# Nanobody substitutions against an actinomycete S4 domain protein

Target, an RNA-binding S4 domain-containing protein from Actinomycetes: MAHPGTEPVDVPIRDTAIRLGQFLKLSGLIDSGADAKAVIANGLVTVNGEVENRRGRQLQPADVVMFAGRGARVAAG

Starting nanobody, numbered sequentially along its chain: DVQLVESGGGVVQPGGSLRLSCVASGYTSSLFMMGWYRQAPGKEREKVAHIYSDGVTDYADSAKGRFTISRDESKNTVYLQMNSLRPEDTAAYYCRAFDLRRDASYWGQGTLVTVSS

Computed backbone of the complex, before any changes:
């Protein structure tokens, strides 16, 4: 029973919301915007447990993004 | 291009085990992820498990605790060990490889798993 034991890291945002692609980069889950677009389009990213294919999905505080066994939670700045 | 060949499917009774294998050939050195997906008749293809180039794994909820994805030392062969099989696991199982740099997914032909008494 080997699951990565990664709990989401709280990542504060400057505004009241952030787009998924921007958040992947801000959180460090992805290194570049081009990579974020590719992994989102290819179904490798979830928001609150559901696959999200739109890099423009608006995220709000408490939303949890998971990618490659690692996670980040949007936090109020 | 990358070619993927699955093997190991078959018919097994509930509670049984199977081990699927997927051999990758071609330009495999830059693959970001390999994984297993499955599709039952009339249903959408769904993720079962991923293994990433850094060795991190993740699993669909339906697979947690029963299935294990692993990779050989060469990183060209990926396995899915399936234990405690249930009739609901009956599906065609497909190997997937994803090349992040090329934004390209590759799929195998599928191997059929049937779990029935």
């Amino acid at each position: 029973m080997a699951h990565p034991g990664t709990e989401p890291v709280d990542v504060p945002i400057r505004d009241t919301a952030i787009r998924l692609g921007q958040f992947l980069k801000l959180s460090g889950l992805i290194d570049s915007g081009a990579d974020a677009k590719a992994v989102i389009a290819n179904g490798l990213v979830t928001v609150n447990g559901e696959v999200e294919n739109r890099r423009g999905r608006q995220l709000q505080p408490a939303d949890v993004v998971m990618f490659a066994g690692r996670g980040a939670r949007v936090a109020a700045g | 291009d990358v070619q993927l060949v699955e093997s190991g499917g078959g018919v097994v009774q509930p509670g049984g085990s199977l081990r699927l294998s997927c051999v990758a050939s071609g330009y495999t050195s830059s693959l970001f992820m390999m994984g297993w997906y499955r599709q039952a008749p009339g249903k959408e293809r769904e993720k079962v498990a991923h293994i990433y180039s850094d060795g991190v794994t993740d699993y669909a909820d339906s697979a947690k605790g029963r299935f294990t994805i692993s990779r050989d030392e060469s990183k060209n062969t990926v396995y899915l060990q399936m234990n405690s099989l249930r009739p609901e696991d009956t599906a065609a199982y497909y190997c997937r490889a994803f090349d992040l740099r090329r934004d390209a997914s590759y799929w195998g032909q599928g191997t059929l798993v049937t779990v029935s008494s």

All structures and binding changes described here were computational predictions, and none was checked by measurement.

## 1. T57G + R96K

In the nanobody, T57 in CDR2 grazed target P4, and R96 in CDR3 hydrogen-bonded to the backbone of target N42. Predicted affinity fell sharply, so the starting design remained the running best. The mutant had no reliable pose. Lysine may not have reproduced arginine's bonding geometry, or glycine may have loosened CDR2.

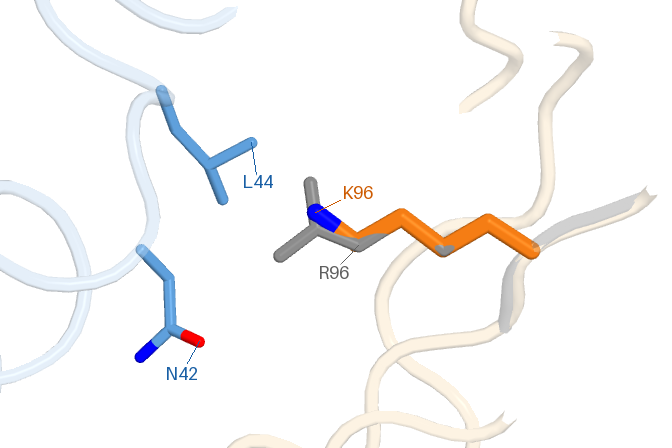
R96K overlaid on the earlier pose near target N42 and L44, with the old side chain gray, the new one orange and target residues blue. In every panel, a dashed line is a polar contact in that particular model; the description keeps to bonds found in a majority of the models.

## 2. Y52S + V56I

Both positions lay in CDR2, Y52 resting against target A68 and V56 against target P4. The pair was predicted to diminish binding greatly and was dropped. No convincing complex emerged. Serine could hardly cover the same surface as a tyrosine ring, though the isoleucine may also have mattered.

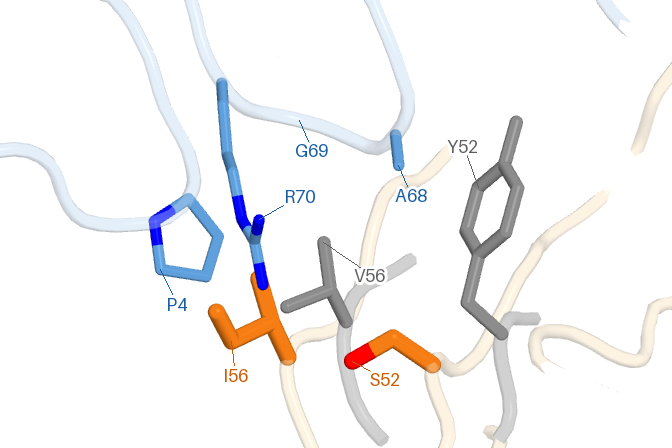
Y52S and V56I with target P4, A68, G69 and R70.

## 3. D54W

D54 in CDR2 had no consistent contact with the target. Tryptophan here gave a large predicted loss, leaving the running best unchanged. The mutant could not be placed with confidence, and the contacts offered no explanation.

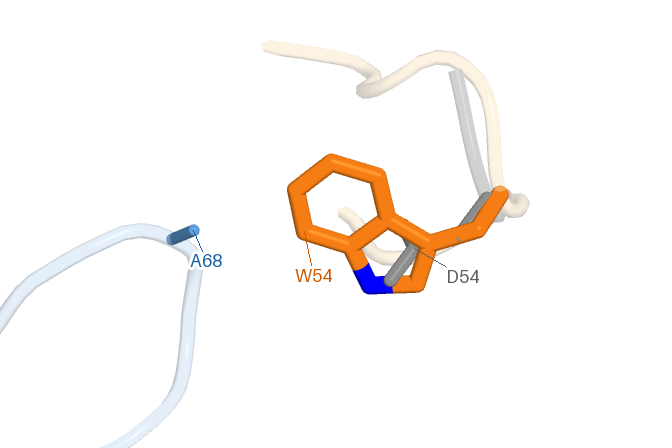
D54W overlaid on the earlier pose near target A68.

## 4. H50V

H50 in CDR2 only brushed target L44. By the model, the mutant was far less likely to bind, and histidine stayed. The pose became uncertain, which so light a contact hardly explained. Perhaps the histidine supported neighboring nanobody side chains.

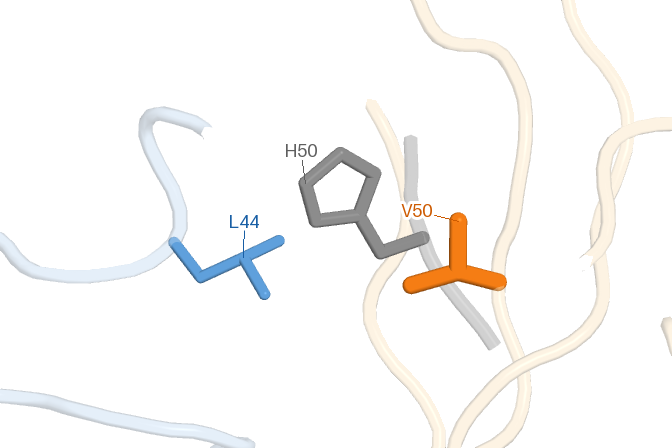
H50V beside target L44.

## 5. Y52F + T57I

These CDR2 substitutions replaced Y52, which lay against target A68, and T57, at the edge of target P4. They were predicted to destabilize the complex and were not kept. There was no dependable pose to inspect. Each removed a hydroxyl, and either could have been responsible.

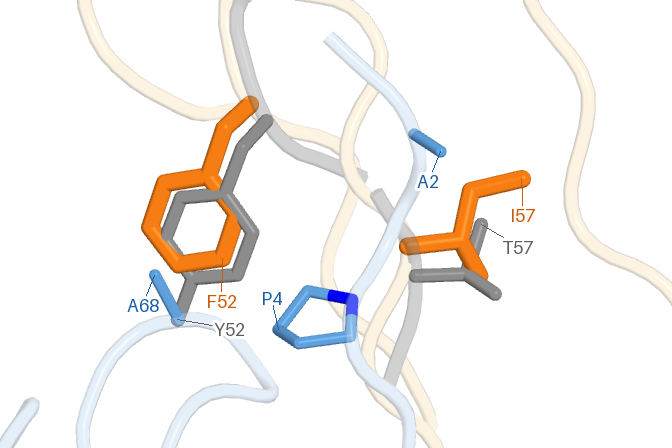
Y52F and T57I with target A2, P4 and A68.

## 6. M33L + V56I

M33 in CDR1 lightly touched target L44, while V56 leaned on target P4. Predicted affinity fell steeply, and the starting design stood. No pose was well defined. Hydrophobic character was preserved, so shape may have been the problem. V56I also appeared in mutant 2, but never alone.

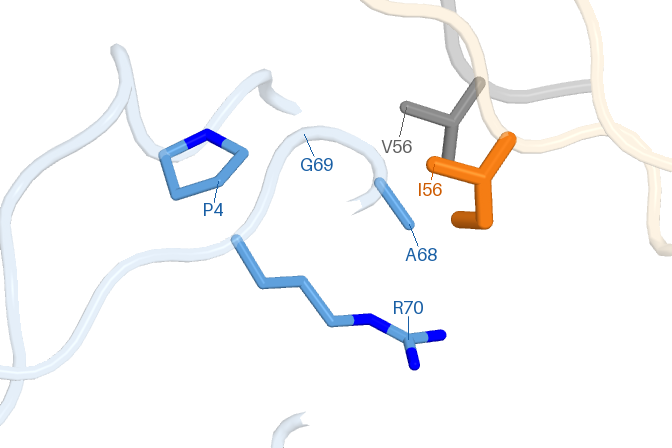
V56I with target P4, A68, G69 and R70.

## 7. D54W + D103S

D54 had no stable target contact, whereas D103 in CDR3 sat against target A38 and hydrogen-bonded to target N42. This combination was predicted to boost binding and became the running best.

W54 settled against target A68, S103 kept a bond to N42 without the A38 contact, and nanobody F32 gained target V39. Since D54W alone had fared badly, D103S made the difference with tryptophan present, perhaps because a smaller side chain let the nanobody seat differently. Whether serine would have helped alone was not tested.

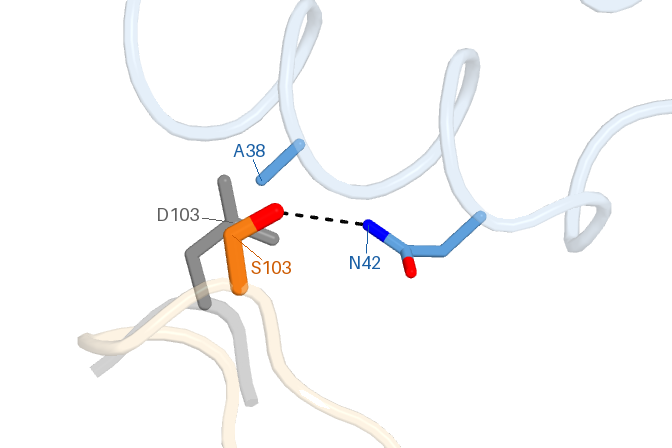
D103S with target A38 and N42.

## 8. R96S

R96 still hydrogen-bonded to the backbone of target N42. Shortening it to serine brought a large predicted loss, and arginine was retained. The model found no trustworthy pose. Serine was probably too short to reach that backbone, and this time no second substitution clouded the result.

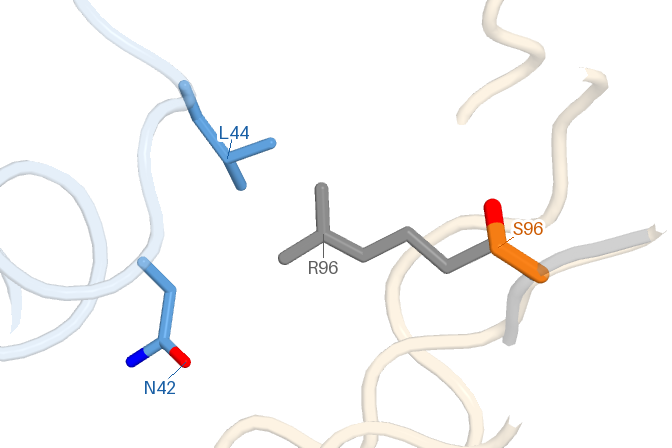
R96S overlaid on the earlier pose near target N42 and L44.

## 9. V56W

V56 now made only glancing contact with target A68. The mutant was predicted to destabilize the complex severely and was set aside. W56 reached target P4 and the pose shifted: nanobody S105 gained a hydrogen bond to target N42, but F32 lost target V39. The bulky ring may have pulled the nanobody away from a better fit.

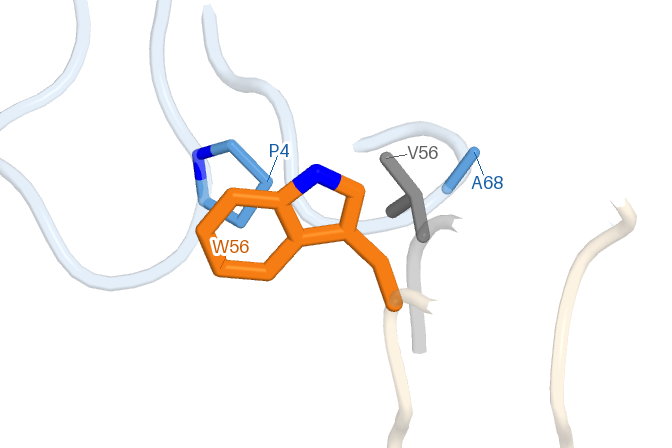
V56W with target P4 and A68.

## 10. F32W + S105G

F32 in CDR1 nestled against target V39, L44 and F67, and S105 in CDR3 skimmed target N42. The model rated this mutant much less likely to bind, so neither substitution was kept. Its placement was unresolved. Tryptophan may have been too large for that hydrophobic patch, or glycine may have made CDR3 too flexible.

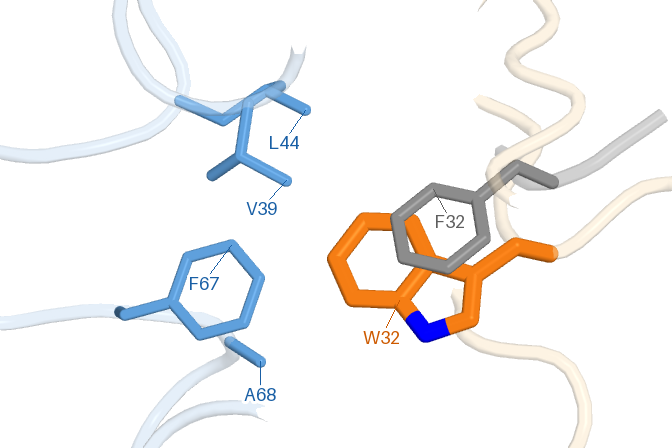
F32W with target V39, L44, F67 and A68.

## 11. F32Y

This substitution added a hydroxyl to the ring that contacted target V39, L44 and F67. Predicted affinity rose, and the mutant took over as the running best. Y32 touched the same residues, so the contacts did not explain the gain. Tyrosine preserved the flat aromatic surface, and its polar tip may have suited the patch's exposed edge.

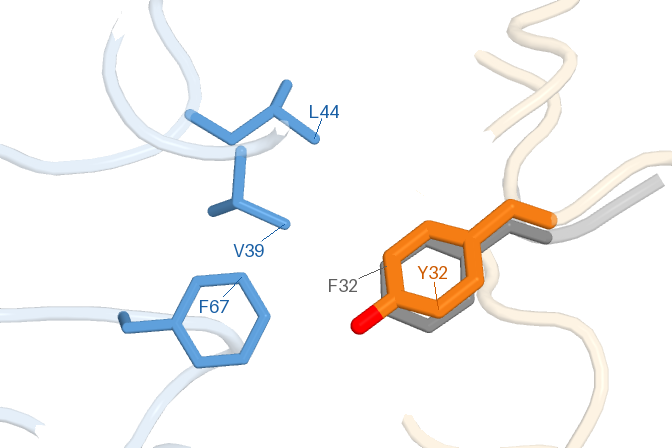
F32Y with target V39, L44 and F67.

## 12. D58T + L100I

D58 in CDR2 lay against target A68 and hydrogen-bonded to the backbone of target G69. L100 in CDR3 rested on target D35. Predicted binding was essentially unchanged, and the running best stayed.

T58 kept the A68 contact without the hydrogen bond, I100 stayed on D35, and nanobody Y32 lost target L44. Either those lost contacts were dispensable here or the substitutions offset one another.

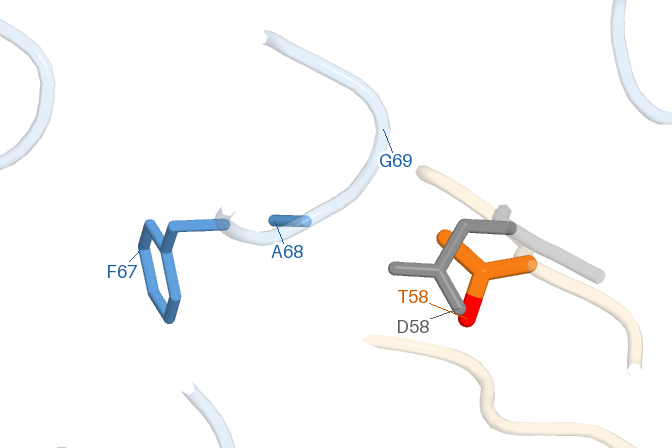
D58T with target F67, A68 and G69.

## 13. Y32F + Y52F

Y32 covered target V39, L44 and F67, and Y52 contacted target F67 and A68. Removing both hydroxyls was predicted to diminish binding strongly, so the tyrosines stayed.

F32 kept its partners, but F52 lost F67. Nanobody W54 gained contact with A68 while D58 lost it. Reversing F32Y presumably cost something, and the rearranged CDR2 contacts suggested that Y52F contributed as well.

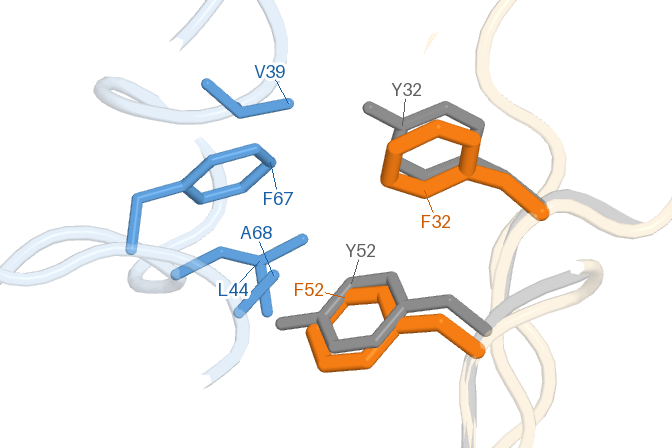
Y32F and Y52F with target V39, L44, F67 and A68.

## 14. V56S + T57L

V56 was now resting against target A68, and T57 had no persistent target contact. The result was a predicted gain, and both substitutions entered the running best.

S56 only grazed A68, while L57 lightly touched target A68 and G69. Such faint contacts did little to explain the result. Moving the hydrophobic bulk along by one position may have helped CDR2 fit this target loop, but neither substitution was tested alone.

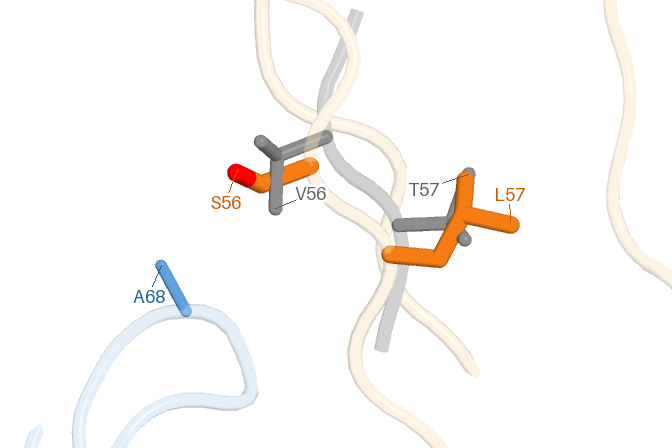
V56S and T57L beside target A68.

## 15. S56N + L100Y

S56 brushed target A68, and L100 lay on target D35. Predicted affinity fell a long way, and the mutant was discarded.

The nanobody adopted a different pose. N56 had no lasting contact, while Y100 lay against target I30, A34, V39 and F67 and hydrogen-bonded to the backbone of target D31. Tyrosine may have competed for the patch that nanobody Y32 had occupied. A well-connected new side chain did not guarantee a better complex.

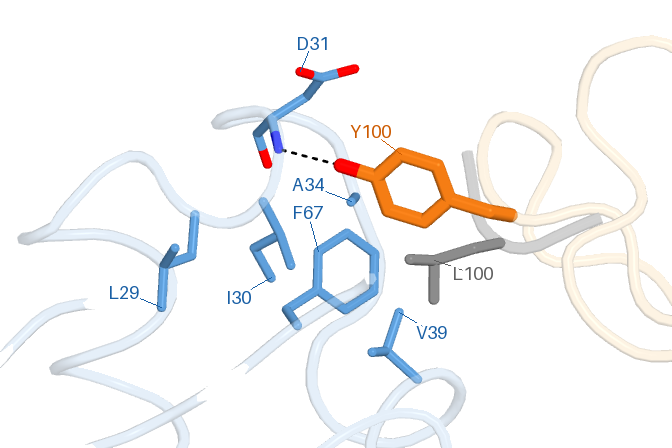
L100Y with target L29, I30, D31, A34, V39 and F67, the old binder overlaid on the new pose.

## 16. L57W + L100H

L57 skimmed target A68 and G69, and L100 contacted target D35. The pair was predicted to destabilize the complex greatly, so both leucines were kept.

W57 reached target H3, and H100 made only faint contact with target D35 and A38. Nanobody D58 lost its hydrogen bonds to the backbone of A68 and G69, along with its packing against G69. Tryptophan may have pried CDR2 off that loop, although the looser fit at position 100 could also have counted.

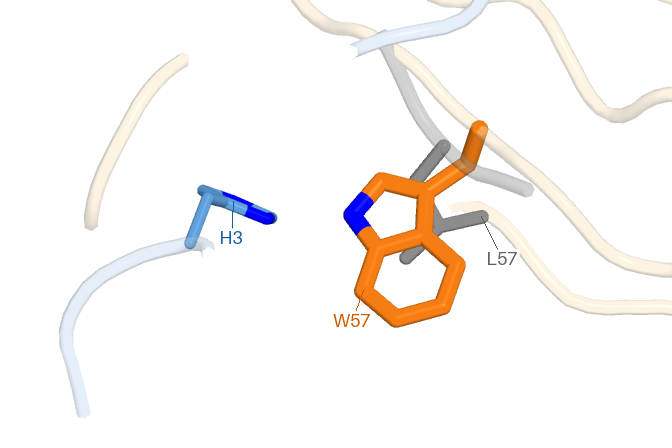
L57W beside target H3.

## 17. Y32H + R96W

Y32 sat on target V39, L44 and F67, and R96 bonded to the backbone of target N42. A large predicted loss followed, with no change to the running best. No credible pose remained. Histidine offered a smaller, more polar ring, and tryptophan lacked arginine's flexible reach, so either could have disrupted the interface.

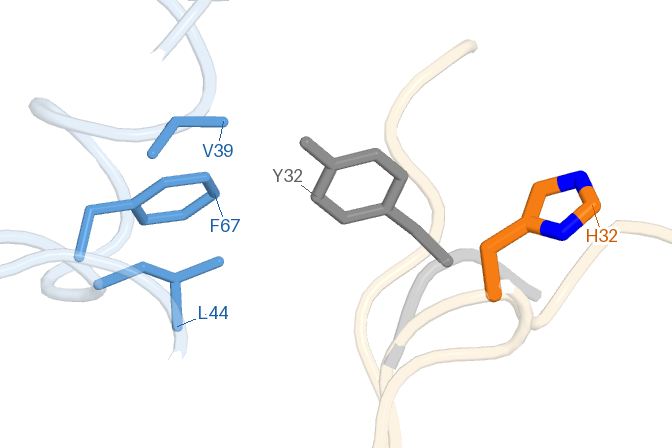
Y32H overlaid on the earlier pose near target V39, L44 and F67.

## 18. S56N + S103E

S56 lightly touched target A68, and S103 hydrogen-bonded to target N42. By the model, the mutant was about as likely to bind as the running best, which was retained.

N56 packed against A68 and bonded to its backbone, while E103 traded the N42 bond for contact with target A38. These changes may have canceled out. The result made L100Y the likelier cause of mutant 15's loss, and argued against a simple ban on negative charge at position 103.

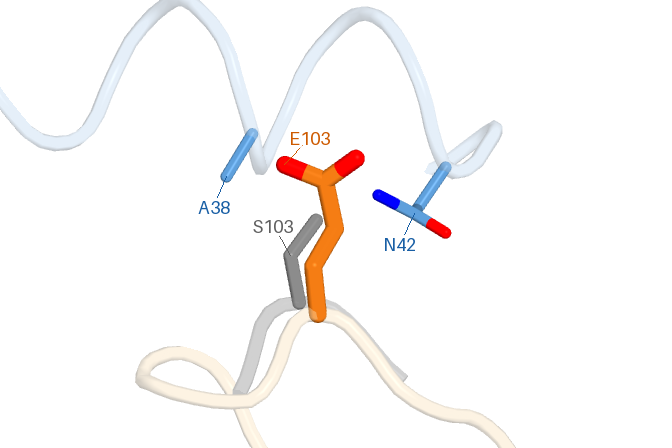
S103E with target A38 and N42.

## 19. Y32V

Y32 again started against target V39, L44 and F67. Valine was predicted to diminish binding drastically and was not adopted. The model could not settle on a pose. Hydrophobicity alone seemed insufficient, probably because a short, branched side chain could not span the patch.

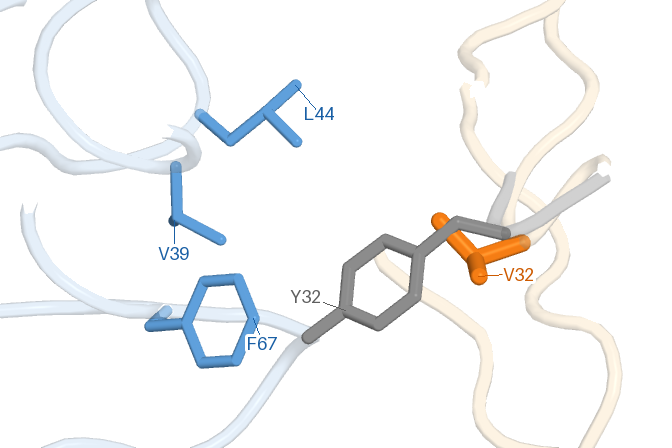
Y32V overlaid on the earlier pose near target V39, L44 and F67.

## The overall best and what the predictions favored

Mutant 14, carrying F32Y + D54W + V56S + T57L + D103S, was the overall best, with a confidently modelled interface and a large predicted gain over the start.

Final sequence: DVQLVESGGGVVQPGGSLRLSCVASGYTSSLYMMGWYRQAPGKEREKVAHIYSWGSLDYADSAKGRFTISRDESKNTVYLQMNSLRPEDTAAYYCRAFDLRRSASYWGQGTLVTVSS

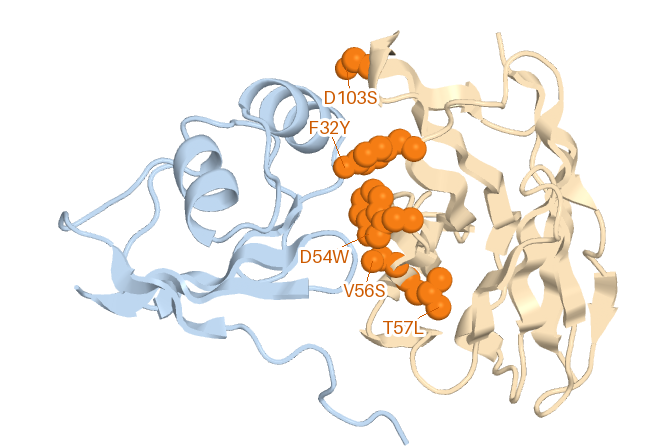
The final complex, with the target pale blue, the binder pale orange and side chains that differ from the start as orange spheres.

The predictions favored a medium-sized aromatic ring at nanobody position 32, preferably tyrosine, over target V39, L44 and F67. Y52 covered target F67 and A68, and W54 also contacted F67, though tryptophan entered successfully only alongside D103S. D58 hydrogen-bonded to the backbone of target A68 and G69, but threonine was tolerated together with L100I. Next to it, the preferred pairing was a small polar residue at 56 with leucine at 57.

In CDR3, the model favored the long arginine at 96 to reach the backbone of target N42, with serine at 103 also bonding to N42. F98, never varied, lay against target N42 and L44. An aliphatic side chain at 100 suited the contact with target D35.

The clearest things to avoid, each a large predicted loss by itself, were valine at 32 or 50, serine at 96 and tryptophan at 56. Tested only in pairs, replacements for Y52 and rings at 57 or 100 also fared poorly. Overall, the predictions favored a close fit around target F67 and N42 over bulky side chains that reached for new surface elsewhere.